# Single swaps in a nanobody directed at UPF0125 protein MUS1_14960

Target, a gammaproteobacterial protein or possibly one domain of it: MRIEVAYALPEKQKIVSLEVEEGCTVRDAVRRSNINVFFPDVDLETVKVGIFGKSVRNPEEQALKEGERIELYRELLVDPKQARANRAAKTAKD

Starting nanobody: EVQLVESGGGVVQPGGSLRLSCVASRIGYILRSVAWYRQTPGNQRDWLATILRSGRTYYADSVKGRFTVSRDNAKNTVYLQMNSLRPEDTALYYCRDQSYGYWGQGTLVTVSS

Here is the predicted structure of the unmutated complex.
């Protein structure tokens, strides 16, 4: 089956077409795309992904369907203190 | 380099069964998603089945109900159980790593009376 992996910046975009079998996962397709050749800052193992405007929650376990396009999301601002900071106050005592 | 290694092929009579195995050649390479294919002379490789690391499975309609893909993650091994074999199942059988596209060399299955 044919699928696409896409990434775009304001001045540069790339769509990579792949032929994959049924059961190919979203993350495996991203790995096989080698799209990081065109965008060296993309980490194929961790980049956030979506299909039809919806984030894919577990890309390692979501199988692709014929004609789907995986869209890589550009990382923007991240608040690193959120989920873990609340708990870590206990371990900060030395 | 990683290569996959298939084993378990052989000659069986129609209606017989075989179990194929697939392992990675490199120690420490963990199989994630693995797919099985077969090929007859003069034709393209046909997809048969895929198994995810979780054990979730997908099958081609042509083998559904007769073939079962499975895995033993402790042994880092994927299996294809083939039941009710027919002469048209005669082919070279391959496994393929889906994360990076590594192939095996193939194992021959011949179904003949």
């Amino acid at each position: 089956m044919r699928i696409e992996v896409a990434y775009a910046l304001p001045e540069k975009q790339k769509i990579v077409s792949l032929e994959v079998e049924e059961g190919c996962t979203v993350r495996d397709a991203v790995r096989r795309s080698n799209i990081n050749v065109f965008f060296p800052d993309v980490d194929l193992e961790t980049v956030k992904v979506g299909i039809f405007g919806k984030s894919v929650r577990n890309p390692e376990e979501q199988a692709l369907k014929e004609g789907e396009r995986i869209e890589l999301y550009r990382e923007l601002l991240v608040d690193p203190k959120q989920a873990r900071a609340n708990r870590a106050a206990k371990t900060a005592k030395d | 380099e990683v290569q996959l290694v298939e084993s378990g092929g052989g000659v069986v009579q129609p209606g017989g069964s075989l179990r194929l195995s697939c392992v990675a050649s490199r120690i420490g390479y963990i199989l994630r998603s693995v797919a099985w294919y077969r090929q007859t002379p003069g034709n393209q490789r046909d997809w048969l089945a895929t198994i995810l690391r979780s054990g979730r499975t997908y099958y081609a309609d042509s083998v559904k109900g007769r073939f079962t893909v499975s895995r033993d993650n402790a042994k880092n091994t994927v299996y294809l159980q083939m039941n009710s074999l027919r002469p048209e199942d005669t082919a070279l059988y391959y496994c393929r790593d889906q994360s990076y596209g590594y192939w095996g060399q193939g194992t021959l299955v011949t179904v003949s009376s």

The site on the target was largely acidic, comprising loop residues Glu21, Glu22, Gly23, Thr25, Glu45, Glu61 and Ala63 beside helical Asp28, Arg31 and Arg32. All structures and binding changes were computed, and none was measured in the laboratory. Each mutant carried one swap in the incumbent, the best nanobody up to that point. Numbering is sequential along each chain and follows no antibody scheme.

## 1. Phenylalanine in place of Tyr58

Tyr58, in CDR2, lay against target Glu22, Gly23 and Ala63. According to the prediction, phenylalanine made the binder better at holding the target, and this mutant became the incumbent. The ring kept the same partners, suggesting that the hydroxyl had been unnecessary and perhaps costly to shield from water.

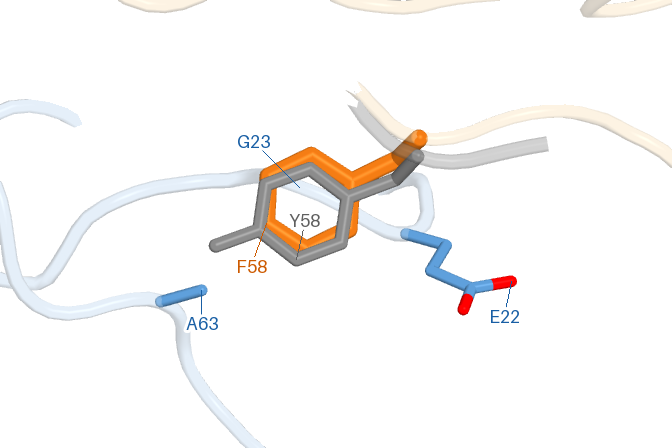
Phenylalanine (orange) in place of Tyr58 (gray), with target Glu22, Gly23 and Ala63 (blue). Each close-up shows one of several predicted models, with close polar atoms joined by dashes; the text goes by what most predictions agree on, which may be fewer bonds.

## 2. Asparagine in place of Arg32

The binder's Arg32, in CDR1, sat near the like-charged target Arg31. With asparagine, what followed for predicted binding was impairment. Asn32 hydrogen-bonded to target Glu60, but losing a positive charge over an acidic site may have outweighed any relief of repulsion.

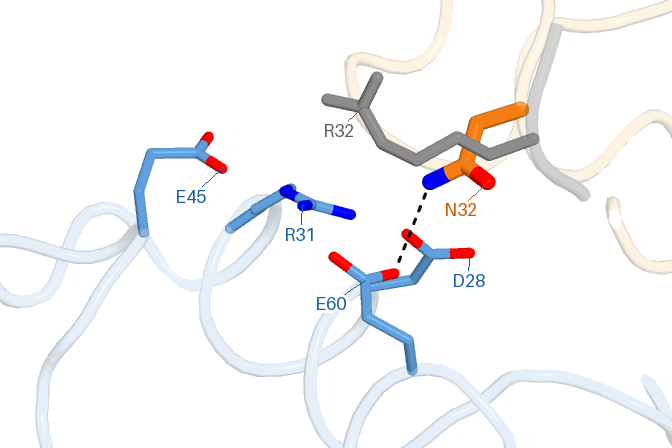
Asparagine in place of binder Arg32, with target Asp28, Arg31, Glu45 and Glu60.

## 3. Lysine in place of Gln98

In the incumbent, CDR3 residue Gln98 only grazed target Glu21, Asp28 and Arg32. The lysine mutant was modelled as a far looser binder, with no reliable placement on the target. Despite the acids nearby, a long, charged side chain may have been hard to accommodate.

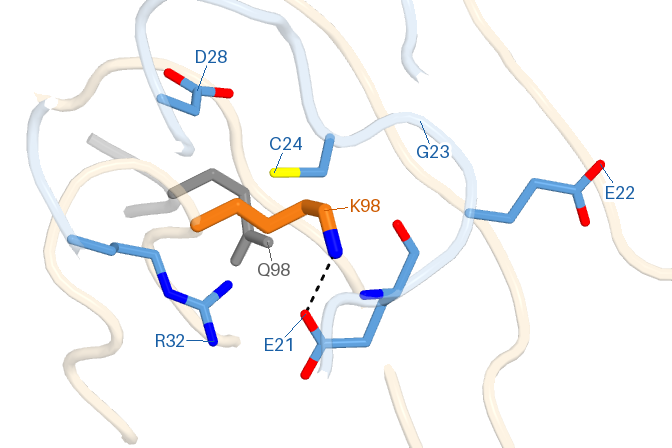
Lysine in place of Gln98, with target Glu21, Asp28, Arg32 and neighbours.

## 4. Phenylalanine in place of Leu52

Leu52, in CDR2, rested on target Thr25 and Glu61. Phenylalanine was predicted to make the binder much worse at holding the target. No dependable pose emerged, possibly because the rigid ring exceeded the space that leucine filled.

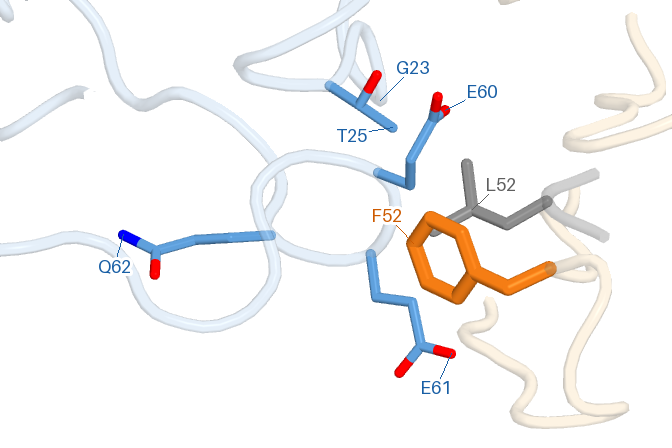
Phenylalanine in place of Leu52, with target Thr25, Glu61 and neighbours.

## 5. Threonine in place of Ser54

Ser54, in CDR2, hydrogen-bonded to target Glu61. The computed consequence of threonine was impaired binding. Thr54 touched Glu61 without forming that bond, so the added methyl group may have turned the hydroxyl away.

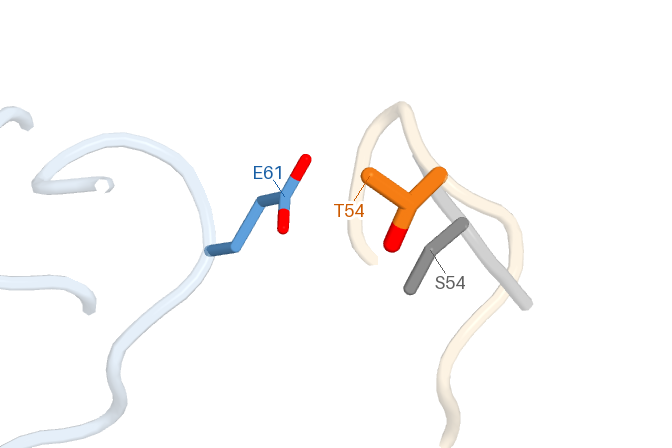
Threonine in place of Ser54, with target Glu61.

## 6. Arginine in place of Tyr100

Tyr100, in CDR3, leaned on target Arg31 and hydrogen-bonded to target Glu45. The arginine mutant was predicted to bind far more loosely than the incumbent. Its position on the target was uncertain; with the loop so arranged, the swap probably brought a positive charge against Arg31.

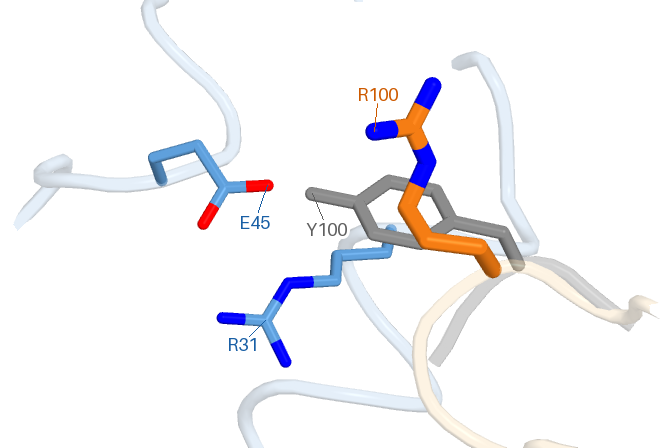
Arginine in place of Tyr100, overlaid on the earlier pose, with target Arg31 and Glu45.

## 7. Histidine in place of Gln98

Gln98 still made only marginal contact with target Glu21, Asp28 and Arg32. According to the prediction, histidine left the binder much worse at holding the target. As with lysine, the pose was unresolved, hinting that large polar side chains fitted poorly here.

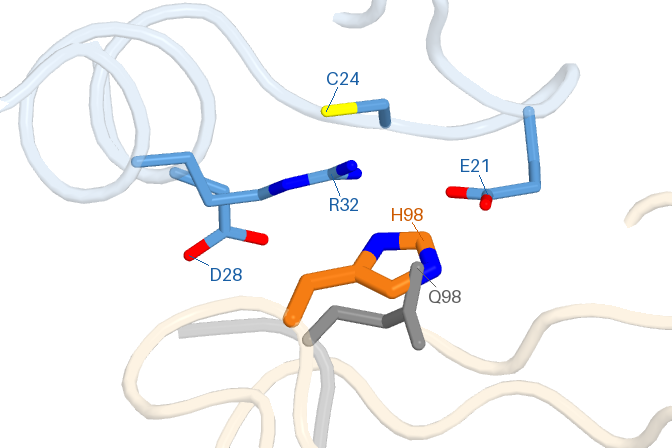
Histidine in place of Gln98, with target Glu21, Cys24, Asp28 and Arg32.

## 8. Glutamine in place of Ser33

Ser33, in CDR1, hydrogen-bonded to target Asp28. With glutamine, what followed for modelled binding was severe impairment. The complex could not be placed with confidence, and the longer side chain probably overreached a gap suited to serine.

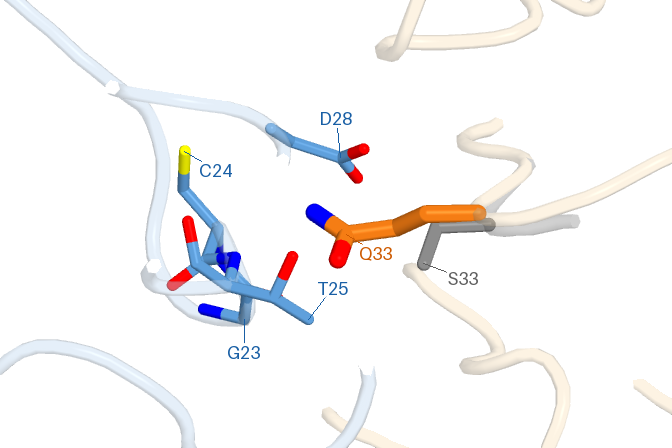
Glutamine in place of Ser33, overlaid on the earlier pose, with target Gly23, Cys24, Thr25 and Asp28.

## 9. Histidine in place of Tyr100

Tyr100 continued to bridge target Arg31 and Glu45. The histidine mutant was computed to be a looser binder than the incumbent. It had no trustworthy pose, perhaps because the shorter ring could not span both partners.

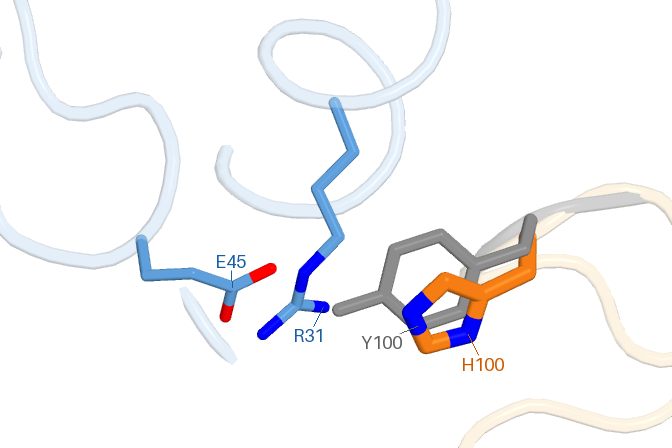
Histidine in place of Tyr100, overlaid on the earlier pose, with target Arg31 and Glu45.

## 10. Proline in place of Gln98

Gln98 remained in slight contact with target Glu21, Asp28 and Arg32. Proline was predicted to make the binder better at holding the target, and the swap was carried forward. Pro98 packed against target Glu21 and Asp28 and formed a backbone hydrogen bond with target Arg32.

Elsewhere, binder Ala35 met target Glu21, binder Asp97 approached the like-charged target Asp28, and Tyr100 lost its contacts with target Arg31 and Glu45. The compact, rigid ring appeared to have reseated CDR3.

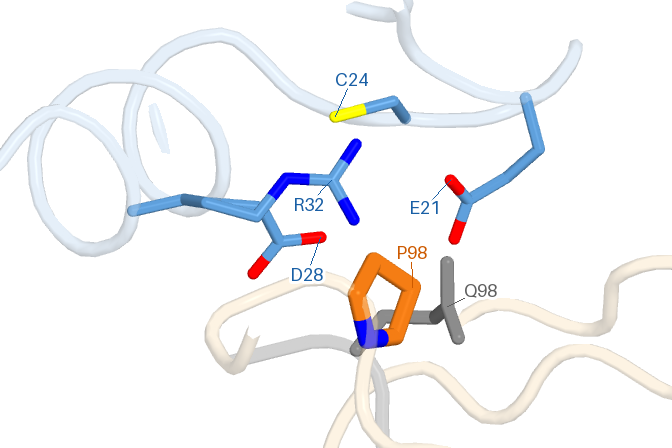
Proline in place of Gln98, with target Glu21, Cys24, Asp28 and Arg32.

## 11. Valine in place of Gly101

Gly101, in CDR3, just brushed target Arg32. The predicted effect of valine was impairment of binding. Val101 packed against that arginine, and binder Leu52 gained contact with target Glu61. These gains did not explain the result; a branched residue may have strained the loop.

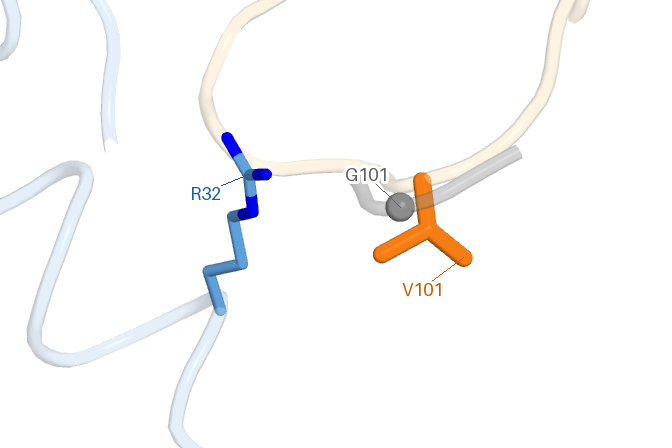
Valine in place of Gly101, with target Arg32.

## 12. Arginine in place of Phe58

Phe58 covered target Glu22, Gly23 and Ala63. The arginine mutant was modelled as a far looser binder than the incumbent, with no settled pose. This patch apparently needed a flat ring more than a countercharge for Glu22.

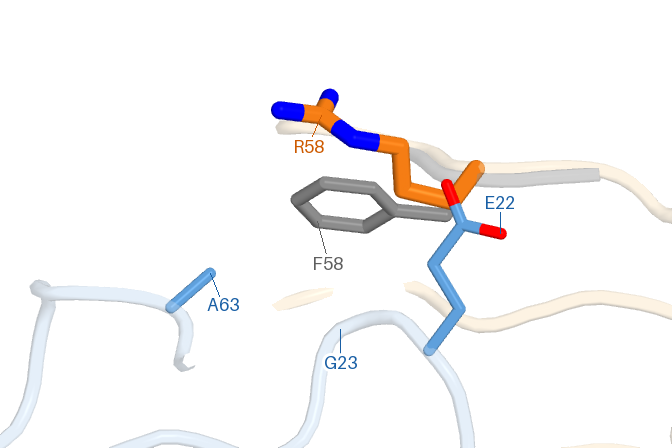
Arginine in place of Phe58, overlaid on the earlier pose, with target Glu22, Gly23 and Ala63.

## 13. Isoleucine in place of Thr50

Thr50, in CDR2, hydrogen-bonded to the backbone of target Glu22 and lay against target Gly23. According to the prediction, isoleucine made the binder much worse at holding the target. No reliable pose was found, probably because the swap removed the bonding hydroxyl and added bulk.

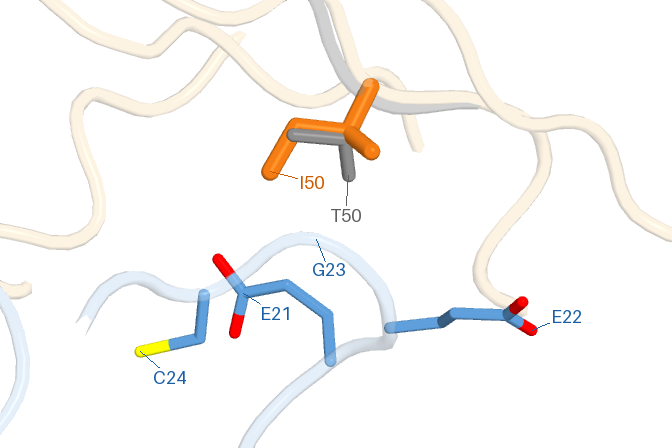
Isoleucine in place of Thr50, overlaid on the earlier pose, with target Glu21 to Cys24.

## 14. Histidine in place of Arg56

Arg56, in CDR2, scarcely reached target Glu61. With histidine, what followed for computed binding was severe impairment. His56 made no lasting contact, and binder Ala35 lost its packing on target Glu21. Such small contact changes hardly explained the loss, although arginine may have attracted the acidic surface from a distance.

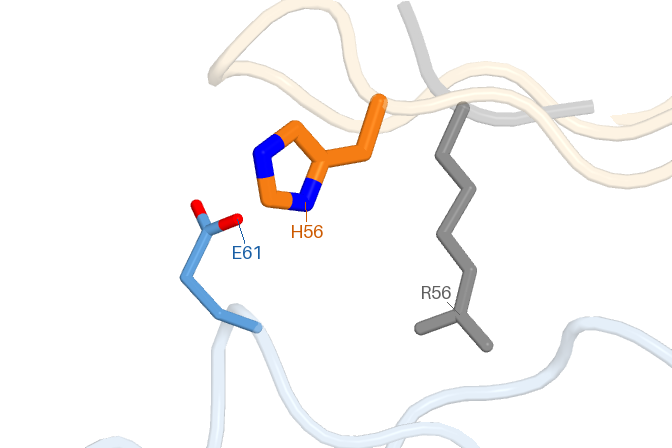
Histidine in place of Arg56, with target Glu61.

## 15. Glycine in place of Ser99

Ser99, in CDR3, hydrogen-bonded to target Asp28 and Arg31 and also packed against the latter. The glycine mutant was predicted to be a tighter binder and became the incumbent. Gly99 only skimmed target Asp28, Arg31 and Arg32, while binder Ser54 gained a backbone hydrogen bond with target Glu61. Glycine's backbone freedom beside Pro98 may have let the binder settle better, offsetting the lost bonds.

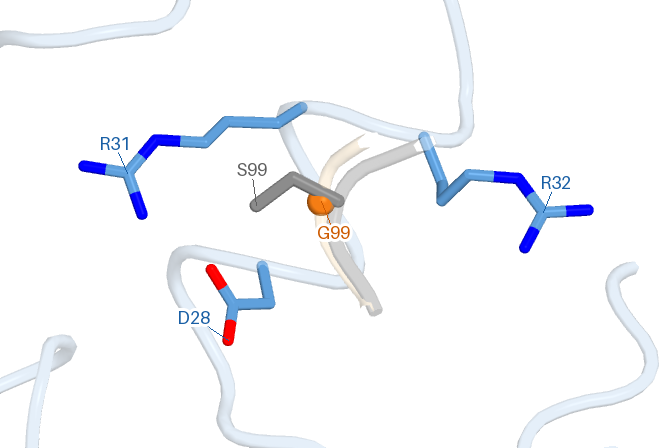
Glycine in place of Ser99, with target Asp28, Arg31 and Arg32.

## 16. Glutamine in place of Pro98

Pro98 sat against target Glu21 and Asp28. Restoring glutamine was predicted to make the binder much worse at holding the target. Gln98 packed on Asp28 alone, binder Ala35 left target Glu21, and Ser54 lost its backbone bond with target Glu61. Proline thus seemed to position residues well beyond its own loop.

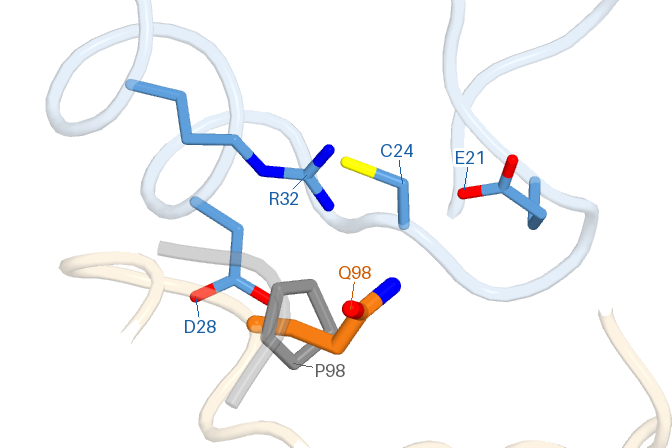
Glutamine in place of Pro98, with target Glu21, Cys24, Asp28 and Arg32.

## 17. Arginine in place of Tyr100

Tyr100 now made only a glancing contact with target Arg32. For predicted binding, arginine had essentially no net effect, and the incumbent was retained. Arg100 was equally peripheral. The swap that had been so costly in mutant 6 was probably tolerated because this position no longer engaged target Arg31 and Glu45.

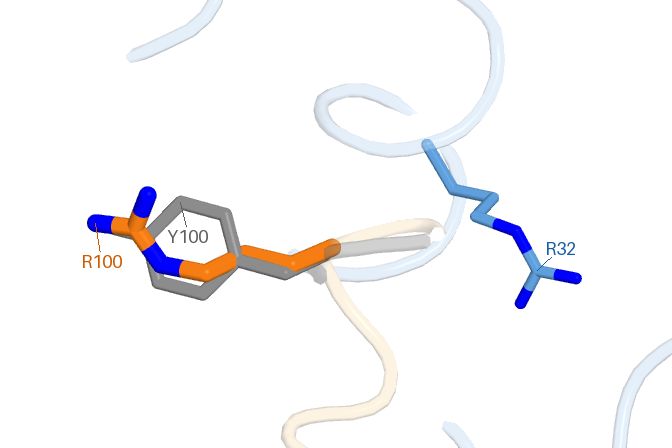
Arginine in place of Tyr100, with target Arg32.

## 18. Isoleucine in place of Thr50

Thr50 still bonded to the backbone of target Glu22 and touched target Gly23. Evaluated alongside Gly99, isoleucine gave a modelled binder far looser than the incumbent. The pose was again indeterminate, consistent with a continuing need for the small hydroxyl-bearing side chain.

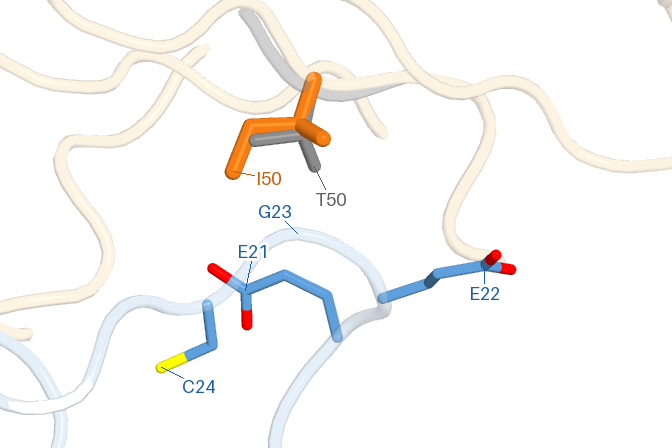
Isoleucine in place of Thr50, overlaid on the earlier pose, with target Glu21 to Cys24.

## 19. Tyrosine in place of Leu52

Leu52 remained against target Thr25 and Glu61. According to the prediction, tyrosine made the binder much worse at holding the target. Like phenylalanine, it yielded no credible pose, suggesting too little room for an aromatic ring.

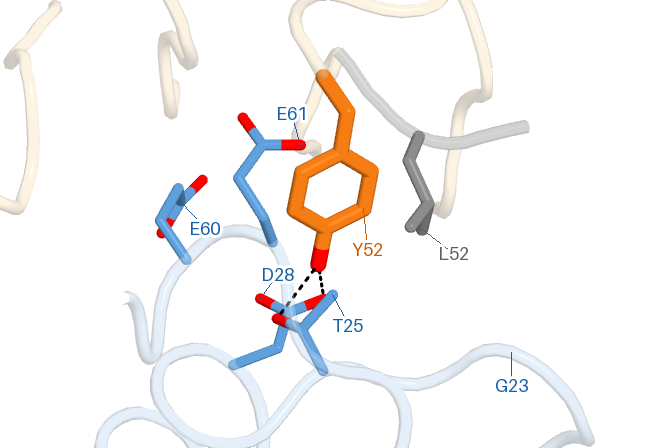
Tyrosine in place of Leu52, with target Thr25, Glu61 and neighbours.

## The final design and what the target favored

The best design was mutant 15, which combined Phe58, Pro98 and Gly99: EVQLVESGGGVVQPGGSLRLSCVASRIGYILRSVAWYRQTPGNQRDWLATILRSGRTFYADSVKGRFTVSRDNAKNTVYLQMNSLRPEDTALYYCRDPGYGYWGQGTLVTVSS

It was predicted to bind far better than the starting nanobody, although its modelled interface was only moderately confident.

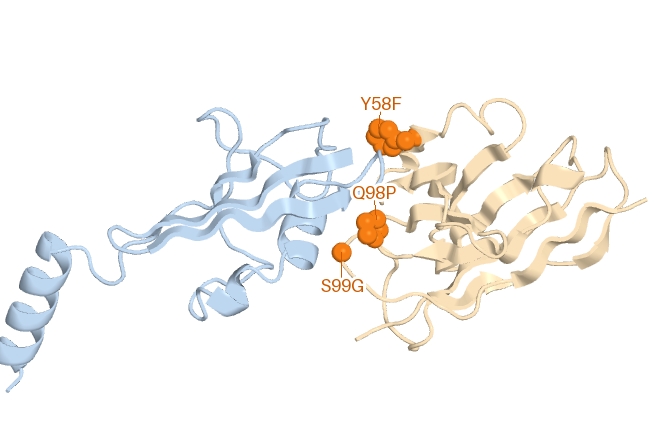
The final complex, with the target pale blue, the binder pale orange and side chains differing from the start as orange spheres.

The predictions favored close packing around the target's Glu21 to Gly23 loop. Binder Phe58 supplied a nonpolar ring and Pro98 a compact, rigid one, with flexible glycine preferred at 99 and 101. Binder Ala35, Tyr37 and Trp47 also met target Glu21, and Arg96 formed a salt bridge with it, although these four were never varied.

Small hydroxyl-bearing side chains were favored for hydrogen bonds: binder Ser33 to target Asp28, Thr50 to the target Glu22 backbone, and Ser54 to target Glu61. Position 52 preferred leucine, and the binder's arginines at 32 and 56 were best retained.

The predictions argued against added bulk at binder positions 33, 50, 52, 54 and 101, and against large polar residues at 98. Despite the acidic site, no added positive charge improved predicted binding, and arginine was tolerated at 100 only once that position had moved to the edge of the interface.